# Exploring a nanobody interface on a HEAT repeat protein

The target, a HEAT repeat domain-containing protein from Streptosporangiaceae: MEVVKDYPDTRFGVALNKTVPIEVLRELARDKDSRVRSMVAPKNKATADILASLADDEDEGIHQQVAGHTNTPTEVVVPLLEDSWEEVRQMARWNLARRGHSIE

The starting nanobody: QVQLQESGGGLVQAGGSLRLSCAASGSKKKKHSMGWYRQAPGKQRELVAAITRNGVTLYANSVKGRFTISRDNAANTVYLQMNSLKPEDTAVYYCNVFQRKPGRRATAYWGQGTQVTVSS

Folding the sequences together gives this model.
């Protein structure tokens, strides 16, 4: 109620909405604020192109969400096997394994 | 802009071998992951093998032990040695290069594909 009235950044509020259109998510995935972008990455509706653009994000937390997402293309997950964060690497291995792929 | 040229496909009897090559041209960056994907009629494109920037290799469980991915960084070329071929390996094989660009967008480049047909 009053929180909605006083909320200064509508982009953040839109990113919280579960029914947001895909085209809006695509724009929010390019937002200057990493907090807005990080809310796009875990969306079930996030498309392959949105996730590919987020795979190169400066924010490592976004990399983790991309590495584990069902819709992330396999060729986008593969380079995350060498991400700087161990948890991202573990997530990439998990996602590739569930797709039927093994690291040698 | 990166251009990929696959070669080495063809018709082979079950149990035979083929070696696929994919030369990447137009790239100024040498640090990228490369891979082979395949698509049989009526099926989704699937990973066959990939090699990361630092040389970690990944294989589909269906080809592990039979296929070997390698690359020559100086020639910007990736190879797939396919041994003990089976009819179910029949597909169009595509080379892939995944390359990061400045900013927030990475780009996947794909070759036009080379047909591999394995007869029984």
């Amino acid at each position: 109620m009053e929180v909605v009235k006083d909320y200064p950044d509508t982009r953040f509020g839109v990113a919280l909405n579960k029914t947001v259109p895909i085209e809006v998510l695509r724009e929010l995935a390019r937002d200057k604020d990493s907090r807005v972008r990080s809310m796009v990455a875990p969306k079930n509706k996030a498309t392959a192109d949105i996730l590919a653009s987020l795979a190169d994000d400066e924010d490592e937390g976004i990399h983790q969400q991309v590495a584990g997402h069902t819709n992330t293309p396999t060729e986008v997950v593969v380079p995350l096997l060498e991400d700087s964060w161990e948890e991202v690497r573990q997530m990439a291995r998990w996602n590739l394994a569930r797709r039927g792929h093994s690291i040698e | 802009q990166v251009q990929l040229q696959e070669s080495g496909g063809g018709l082979v009897q079950a149990g035979g071998s083929l070696r696929l090559s994919c030369a990447a041209s137009g790239s100024k960056k040498k640090k990228h992951s490369m891979g082979w994907y395949r698509q049989a009629p009526g099926k989704q494109r699937e990973l066959v093998a990939a090699i990361t920037r630092n040389g970690v290799t990944l294989y589909a469980n269906s080809v592990k032990g039979r296929f070997t991915i390698s690359r020559d960084n100086a020639a910007n070329t990736v190879y797939l040695q396919m041994n003990s071929l089976k009819p179910e390996d029949t597909a169009v094989y595509y080379c892939n290069v995944f390359q990061r660009k400045p900013g927030r967008r990475a780009t996947a480049y794909w070759g036009q594909g080379t047909q591999v047909t394995v007869s029984s």

The site spanned the target's helical stretch from T74 to E82, its C-terminal segment from G100 to E104, and an acidic patch around D56. The nanobody's framework and CDR3 met the helical stretch, CDR2 ran from target E82 along the C-terminal strand, and CDR3 also reached target D56.

All structures and binding effects here were computed, not measured. Residues are numbered sequentially along each chain, without an antibody numbering scheme. Mutations are always in the nanobody, and each variant is compared with its parent, the best design up to that point.

## Variant 1

Y59N in CDR2, with R100G and K101T in CDR3, left predicted binding about the same. N59 kept the backbone hydrogen bond to target S102, which needs no particular side chain, and added a hydrogen bond to target E104. G100 gave up the salt bridge to target D56, so either that bridge was dispensable or gains elsewhere offset it.

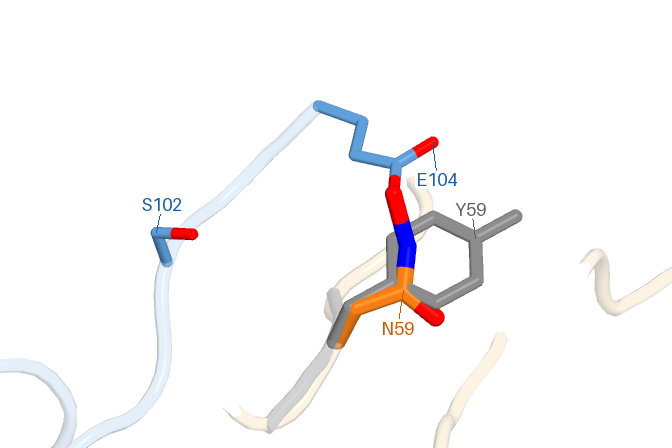
Y59N beside target S102 and E104, with the old side chain in gray, the new one in orange and target residues in blue. These views use one predicted model apiece and draw its polar contacts as dashes; the text counts only contacts that most of the models share.

## Variant 2

The CDR2 mutations V56Y, L58I and Y59E came out level in the prediction. Y56 settled against target E82, while I58 traded target L96 and S102 for L81. E59 stopped packing on target E104, as might be expected of two acids, but its backbone bond to S102 survived.

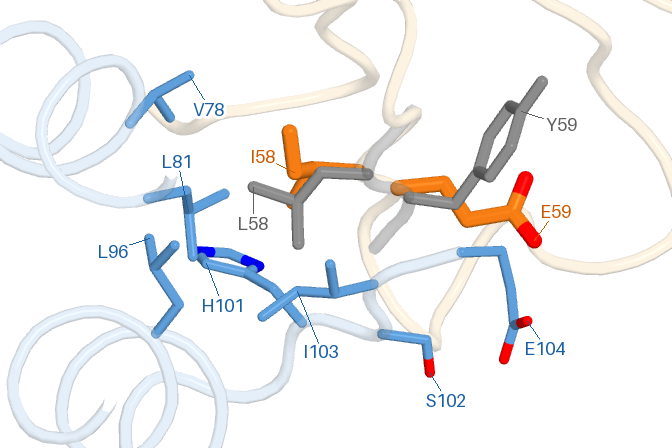
L58I and Y59E with target L81, L96 and H101 through E104.

## Variant 3

R53T in CDR2 and R104I in CDR3 made no real difference to predicted binding. Before and after, these positions only grazed target E82 and D56, respectively. Neither arginine had formed a salt bridge, so there was probably little to lose.

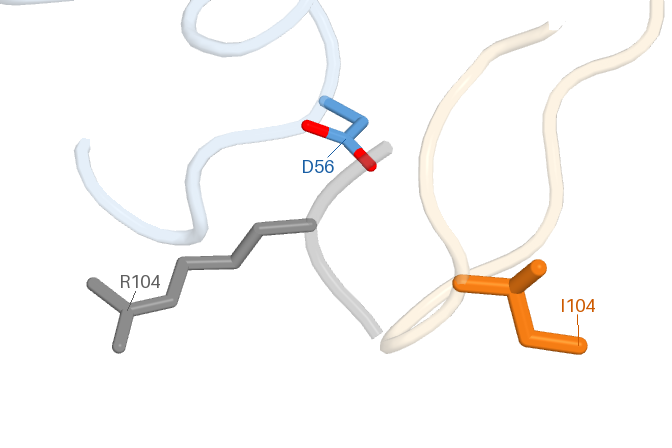
R104I near target D56, with the old binder overlaid on the new pose.

## Variant 4

With A50M and G55S in CDR2 and A106L in CDR3, predicted binding was much weaker. M50 still rested on target V78, and L106 made no steady contact. Framework Y37, however, lost its packing on target T74 and E75 and its hydrogen bond to the E75 backbone. Methionine may have been too bulky for the space alanine filled, though it was not tested alone.

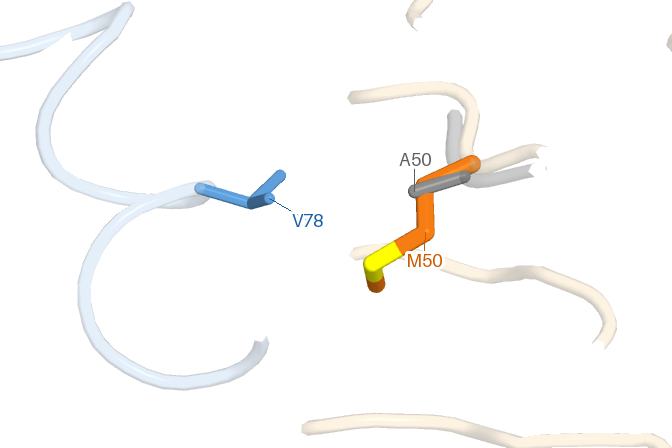
A50M against target V78.

## Variant 5

A50L, N54A and L58I, all in CDR2, were predicted to impair binding. L50 spread from target V78 onto T74 and E75, where nanobody Y37 lost its packing, again suggesting crowding. A54 also dropped asparagine's hydrogen bonds to target E82. L58I had been tolerated in variant 2, making the other two mutations likelier causes.

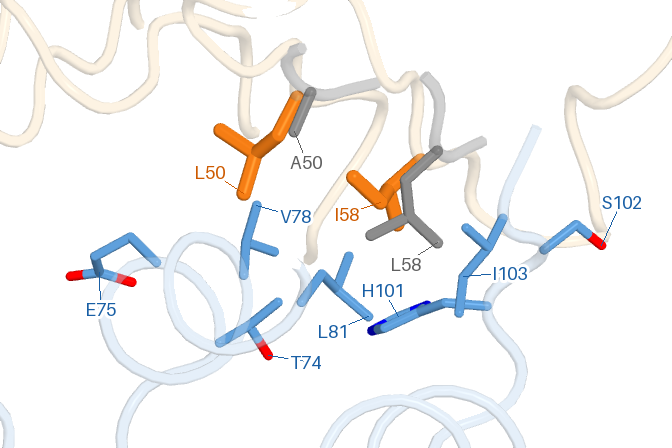
A50L and L58I with target T74, E75, V78, L81 and H101 through I103.

## Variant 6

Y59W and R100H were predicted to bind about as well as the parent. Tryptophan reproduced tyrosine's backbone bond to target S102 and its packing on E104. H100 replaced the salt bridge to target D56 with a hydrogen bond and also leaned on P79. The starting design remained the parent.

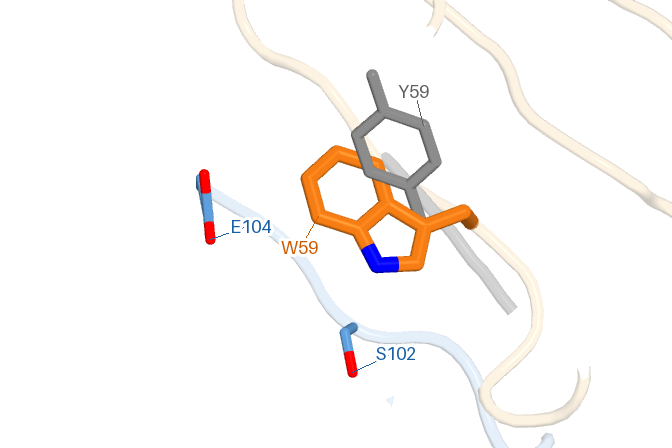
Y59W alongside target S102 and E104.

## Variant 7

L58F and Y59H, together with G103L in CDR3, came out behind in the prediction. F58 touched target L81 and I103 but left L96, H101 and S102, and the backbone bond at position 59 moved from target S102 to E104. Nanobody Y37 and L47 both came off target T74. The rigid phenyl ring may have shifted CDR2 along the strand, but the three effects could not be separated.

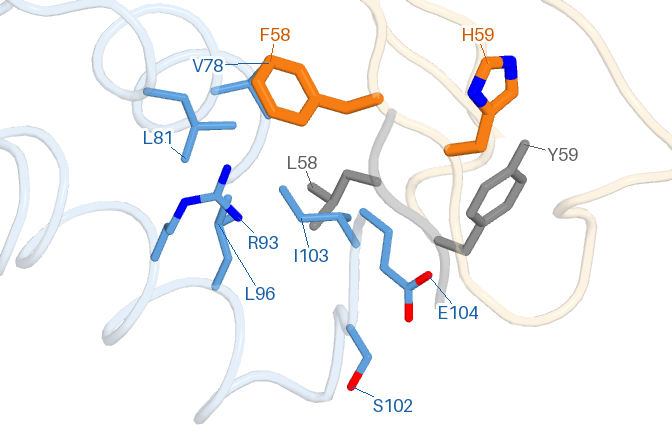
L58F and Y59H among target L81, L96 and S102 through E104.

## Variant 8

Y59K in CDR2 and A106S in CDR3 were predicted to stabilize the complex. K59 preserved the backbone bond to target S102 and added a salt bridge to E104, which also gained a hydrogen bond from nanobody T57. Where A106 had hardly reached the target, S106 packed on D56 and formed a backbone hydrogen bond with it. Both mutations plausibly suited their acidic neighbors, and both were carried into the new parent.

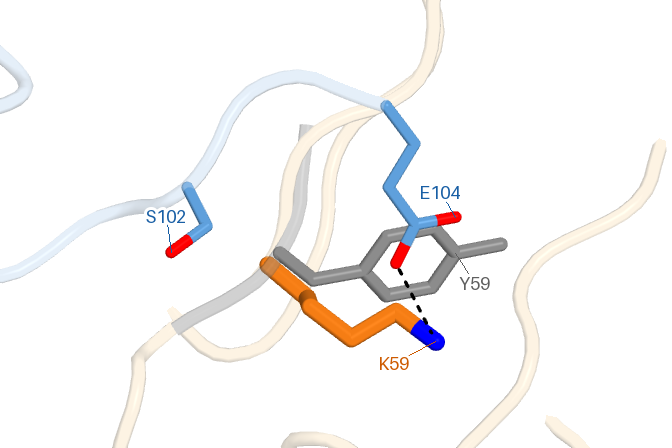
Y59K next to target S102 and E104.

## Variant 9

Predicted binding held steady with N54K, F98Y and R104G. K54 retained the backbone bond and packing at target E82 without forming a salt bridge. In CDR3, Y98 covered target E75, V76 and P79 just as phenylalanine had, suggesting that the ring mattered more than the added hydroxyl.

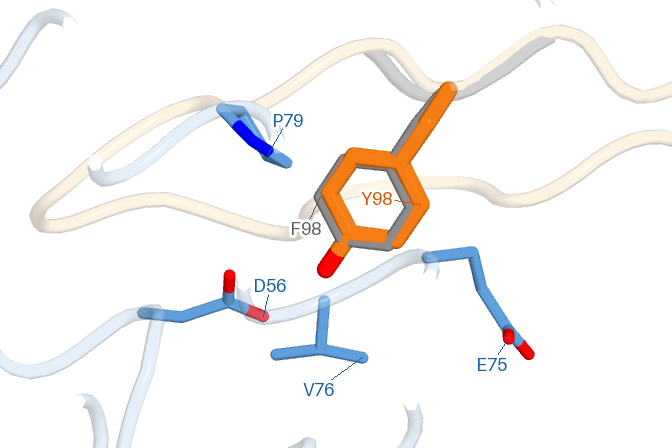
F98Y with target D56, E75, V76 and P79.

## Variant 10

The CDR3 mutations N96D, P102K and R105H gave weaker predicted binding. All three positions had been at the margin of the interface. N96D, however, put a negative charge at a position bordering target E75, and nanobody Y37 lost its packing on target T74 and E75. Repulsion was one possible cause, and losing the loop's rigid proline was another.

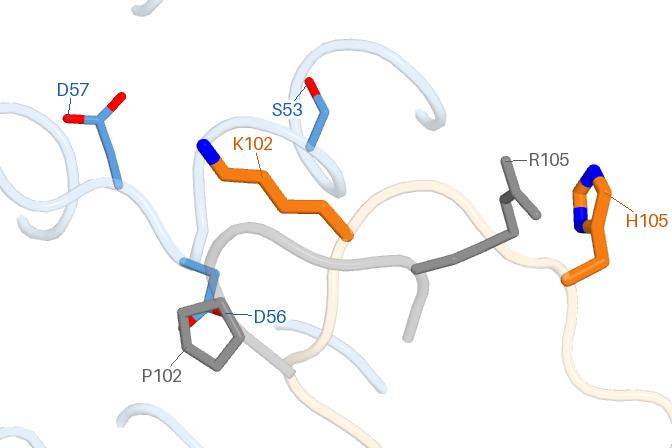
R105H and P102K near target S53, D56 and D57, with the old binder overlaid on the new pose.

## Variant 11

N54R and R104G came out even with the parent in the prediction. Like lysine before it, R54 kept the backbone bond and packing at target E82 but made no salt bridge. G104 stayed on the fringe of target D56, as the arginine had.

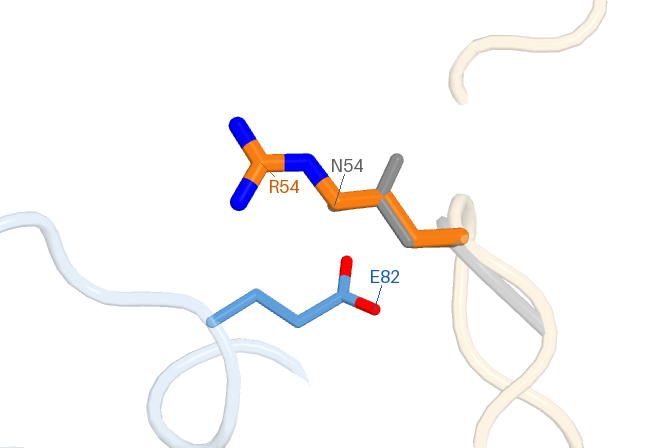
N54R beside target E82.

## Variant 12

L58M, N96D and R104Q were predicted to bind far worse. M58 kept leucine's contacts with target V78, L96 and I103 and added H101, while Q104 remained peripheral, so neither offered an obvious explanation. As in variant 10, D96 coincided with nanobody Y37 losing its packing on target T74 and E75. That repeat strengthened the case against an acid here, without isolating it.

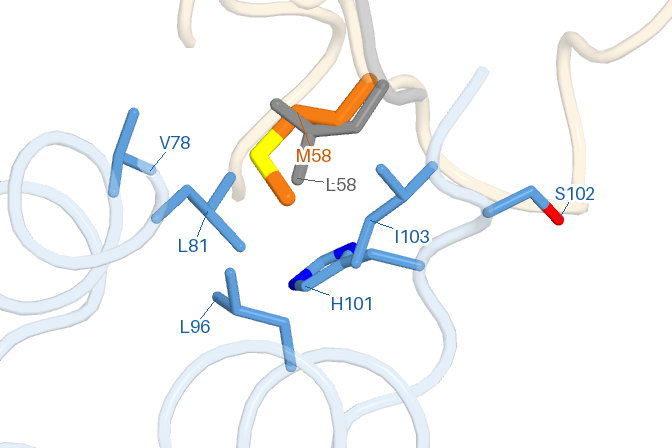
L58M among target V78, L81, L96 and H101 through I103.

## Variant 13

G103R, R104E and S106A, all in CDR3, were predicted to destabilize the complex. The hydrogen bonds that G103 and S106 had made with target D56 disappeared. Nanobody R100, which in this parent reached target H63, L80 and D83, swung toward A55 and D56. The loop appeared to have lost its seating, and E104 may have been a poor match for the acidic patch.

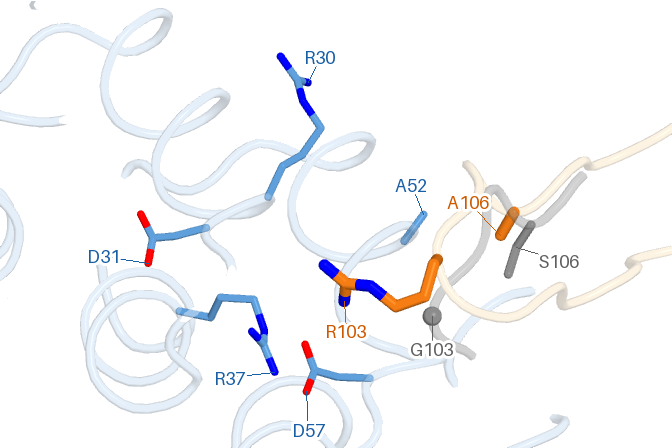
G103R and S106A with target R37, A52 and D57, the old binder overlaid on the new pose.

## Variant 14

R100Y, R104V and R105E also lay in CDR3, and the variant came out behind in the prediction. Y100 packed on target A55 and D56, abandoning arginine's hydrogen bond to H63 and salt bridge to D83. E105 sat near the like-charged target D49, and nanobody G103 and S106 lost their backbone bonds to target D56. Removing three arginines and adding an acid probably suited this negative surface poorly.

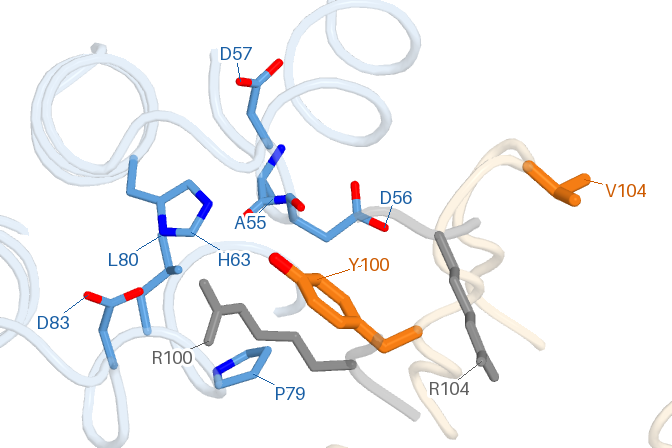
R100Y and R104V with target A55, D56, H63, P79, L80 and D83.

## Variant 15

With V56I, T57R and K59Y in CDR2, predicted binding was stronger. Valine had only brushed the target, whereas the larger I56 packed on L81, E82 and I103. R57 kept the backbone pairing with target E104 and traded threonine's additional hydrogen bond for packing. Restoring Y59 removed the salt bridge to target E104, so better packing may have outweighed that loss. This variant became the parent.

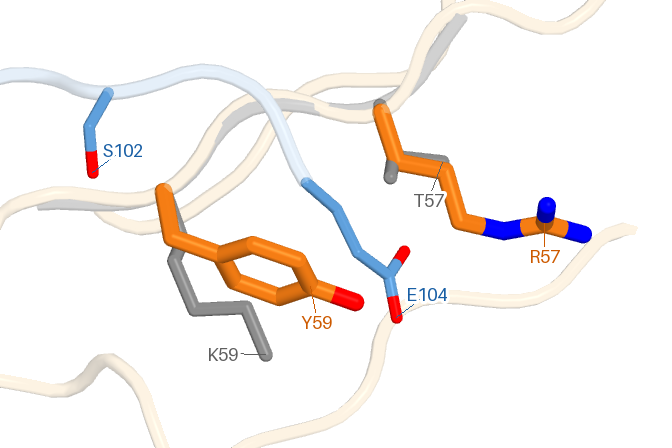
K59Y and T57R along target S102 and E104.

## Variant 16

N54R and L58V in CDR2, with G103P in CDR3, were predicted to improve binding. R54 matched asparagine's contacts with target E82. The smaller V58 kept target L96 and I103 but released H101 and S102, where framework N61 gained contacts. P103, which has no backbone NH, lost glycine's hydrogen bond to target D56 but may have stiffened the loop. Since N54R had changed little in variant 11, the other two were likelier contributors. All three were kept.

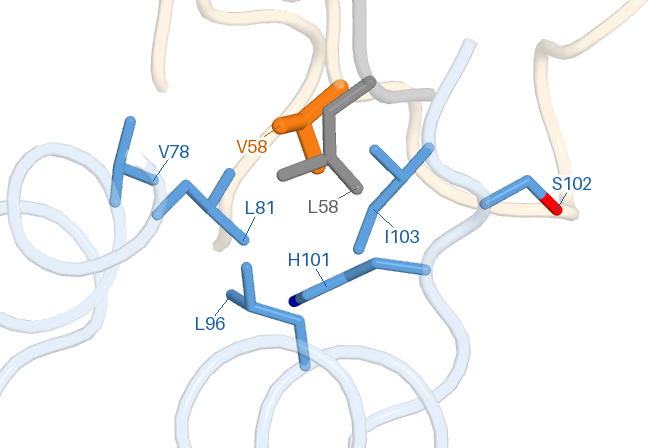
L58V among target V78, L81, L96 and H101 through I103.

## What the target wants

Variant 16 was the best design overall. It carried N54R, V56I, T57R, L58V, G103P and A106S, and was predicted to bind far better than the start.

Its sequence: QVQLQESGGGLVQAGGSLRLSCAASGSKKKKHSMGWYRQAPGKQRELVAAITRRGIRVYANSVKGRFTISRDNAANTVYLQMNSLKPEDTAVYYCNVFQRKPPRRSTAYWGQGTQVTVSS

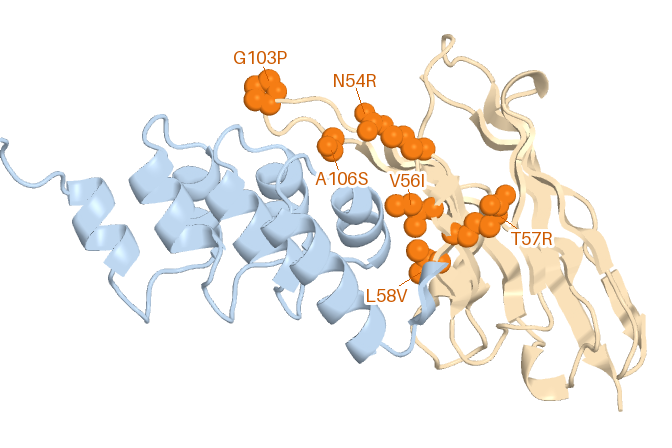
The final complex, with the target in pale blue, the nanobody in pale orange and side chains that differ from the start as orange spheres.

At target T74 to P79, the predictions favored keeping nanobody Y37 seated, with L47 and W110 alongside, an aromatic ring at 98 and a small residue at 50. Every variant in which Y37 lost its packing on target T74 came out behind.

Along the target's C-terminal strand, they favored backbone pairing through nanobody positions 57, 59 and 61, with considerable freedom in the side chain at 59. Aliphatic residues suited the neighboring surface: isoleucine at 56 against target L81 and E82, and valine or leucine at 58 against target L96 and I103. Nanobody T52 and the backbone at 54 held target E82.

At the acidic patch, they favored a polar, positively charged CDR3. In the final model, S106 hydrogen-bonded to target D56, while R100 and R104 formed salt bridges with target D56 to E58, although both arginines had been replaceable in earlier designs.

The changes to avoid, judging from predictions that always combined several mutations, were bulk at nanobody position 50, phenylalanine at 58, aspartate at 96 and added acids at 104 or 105.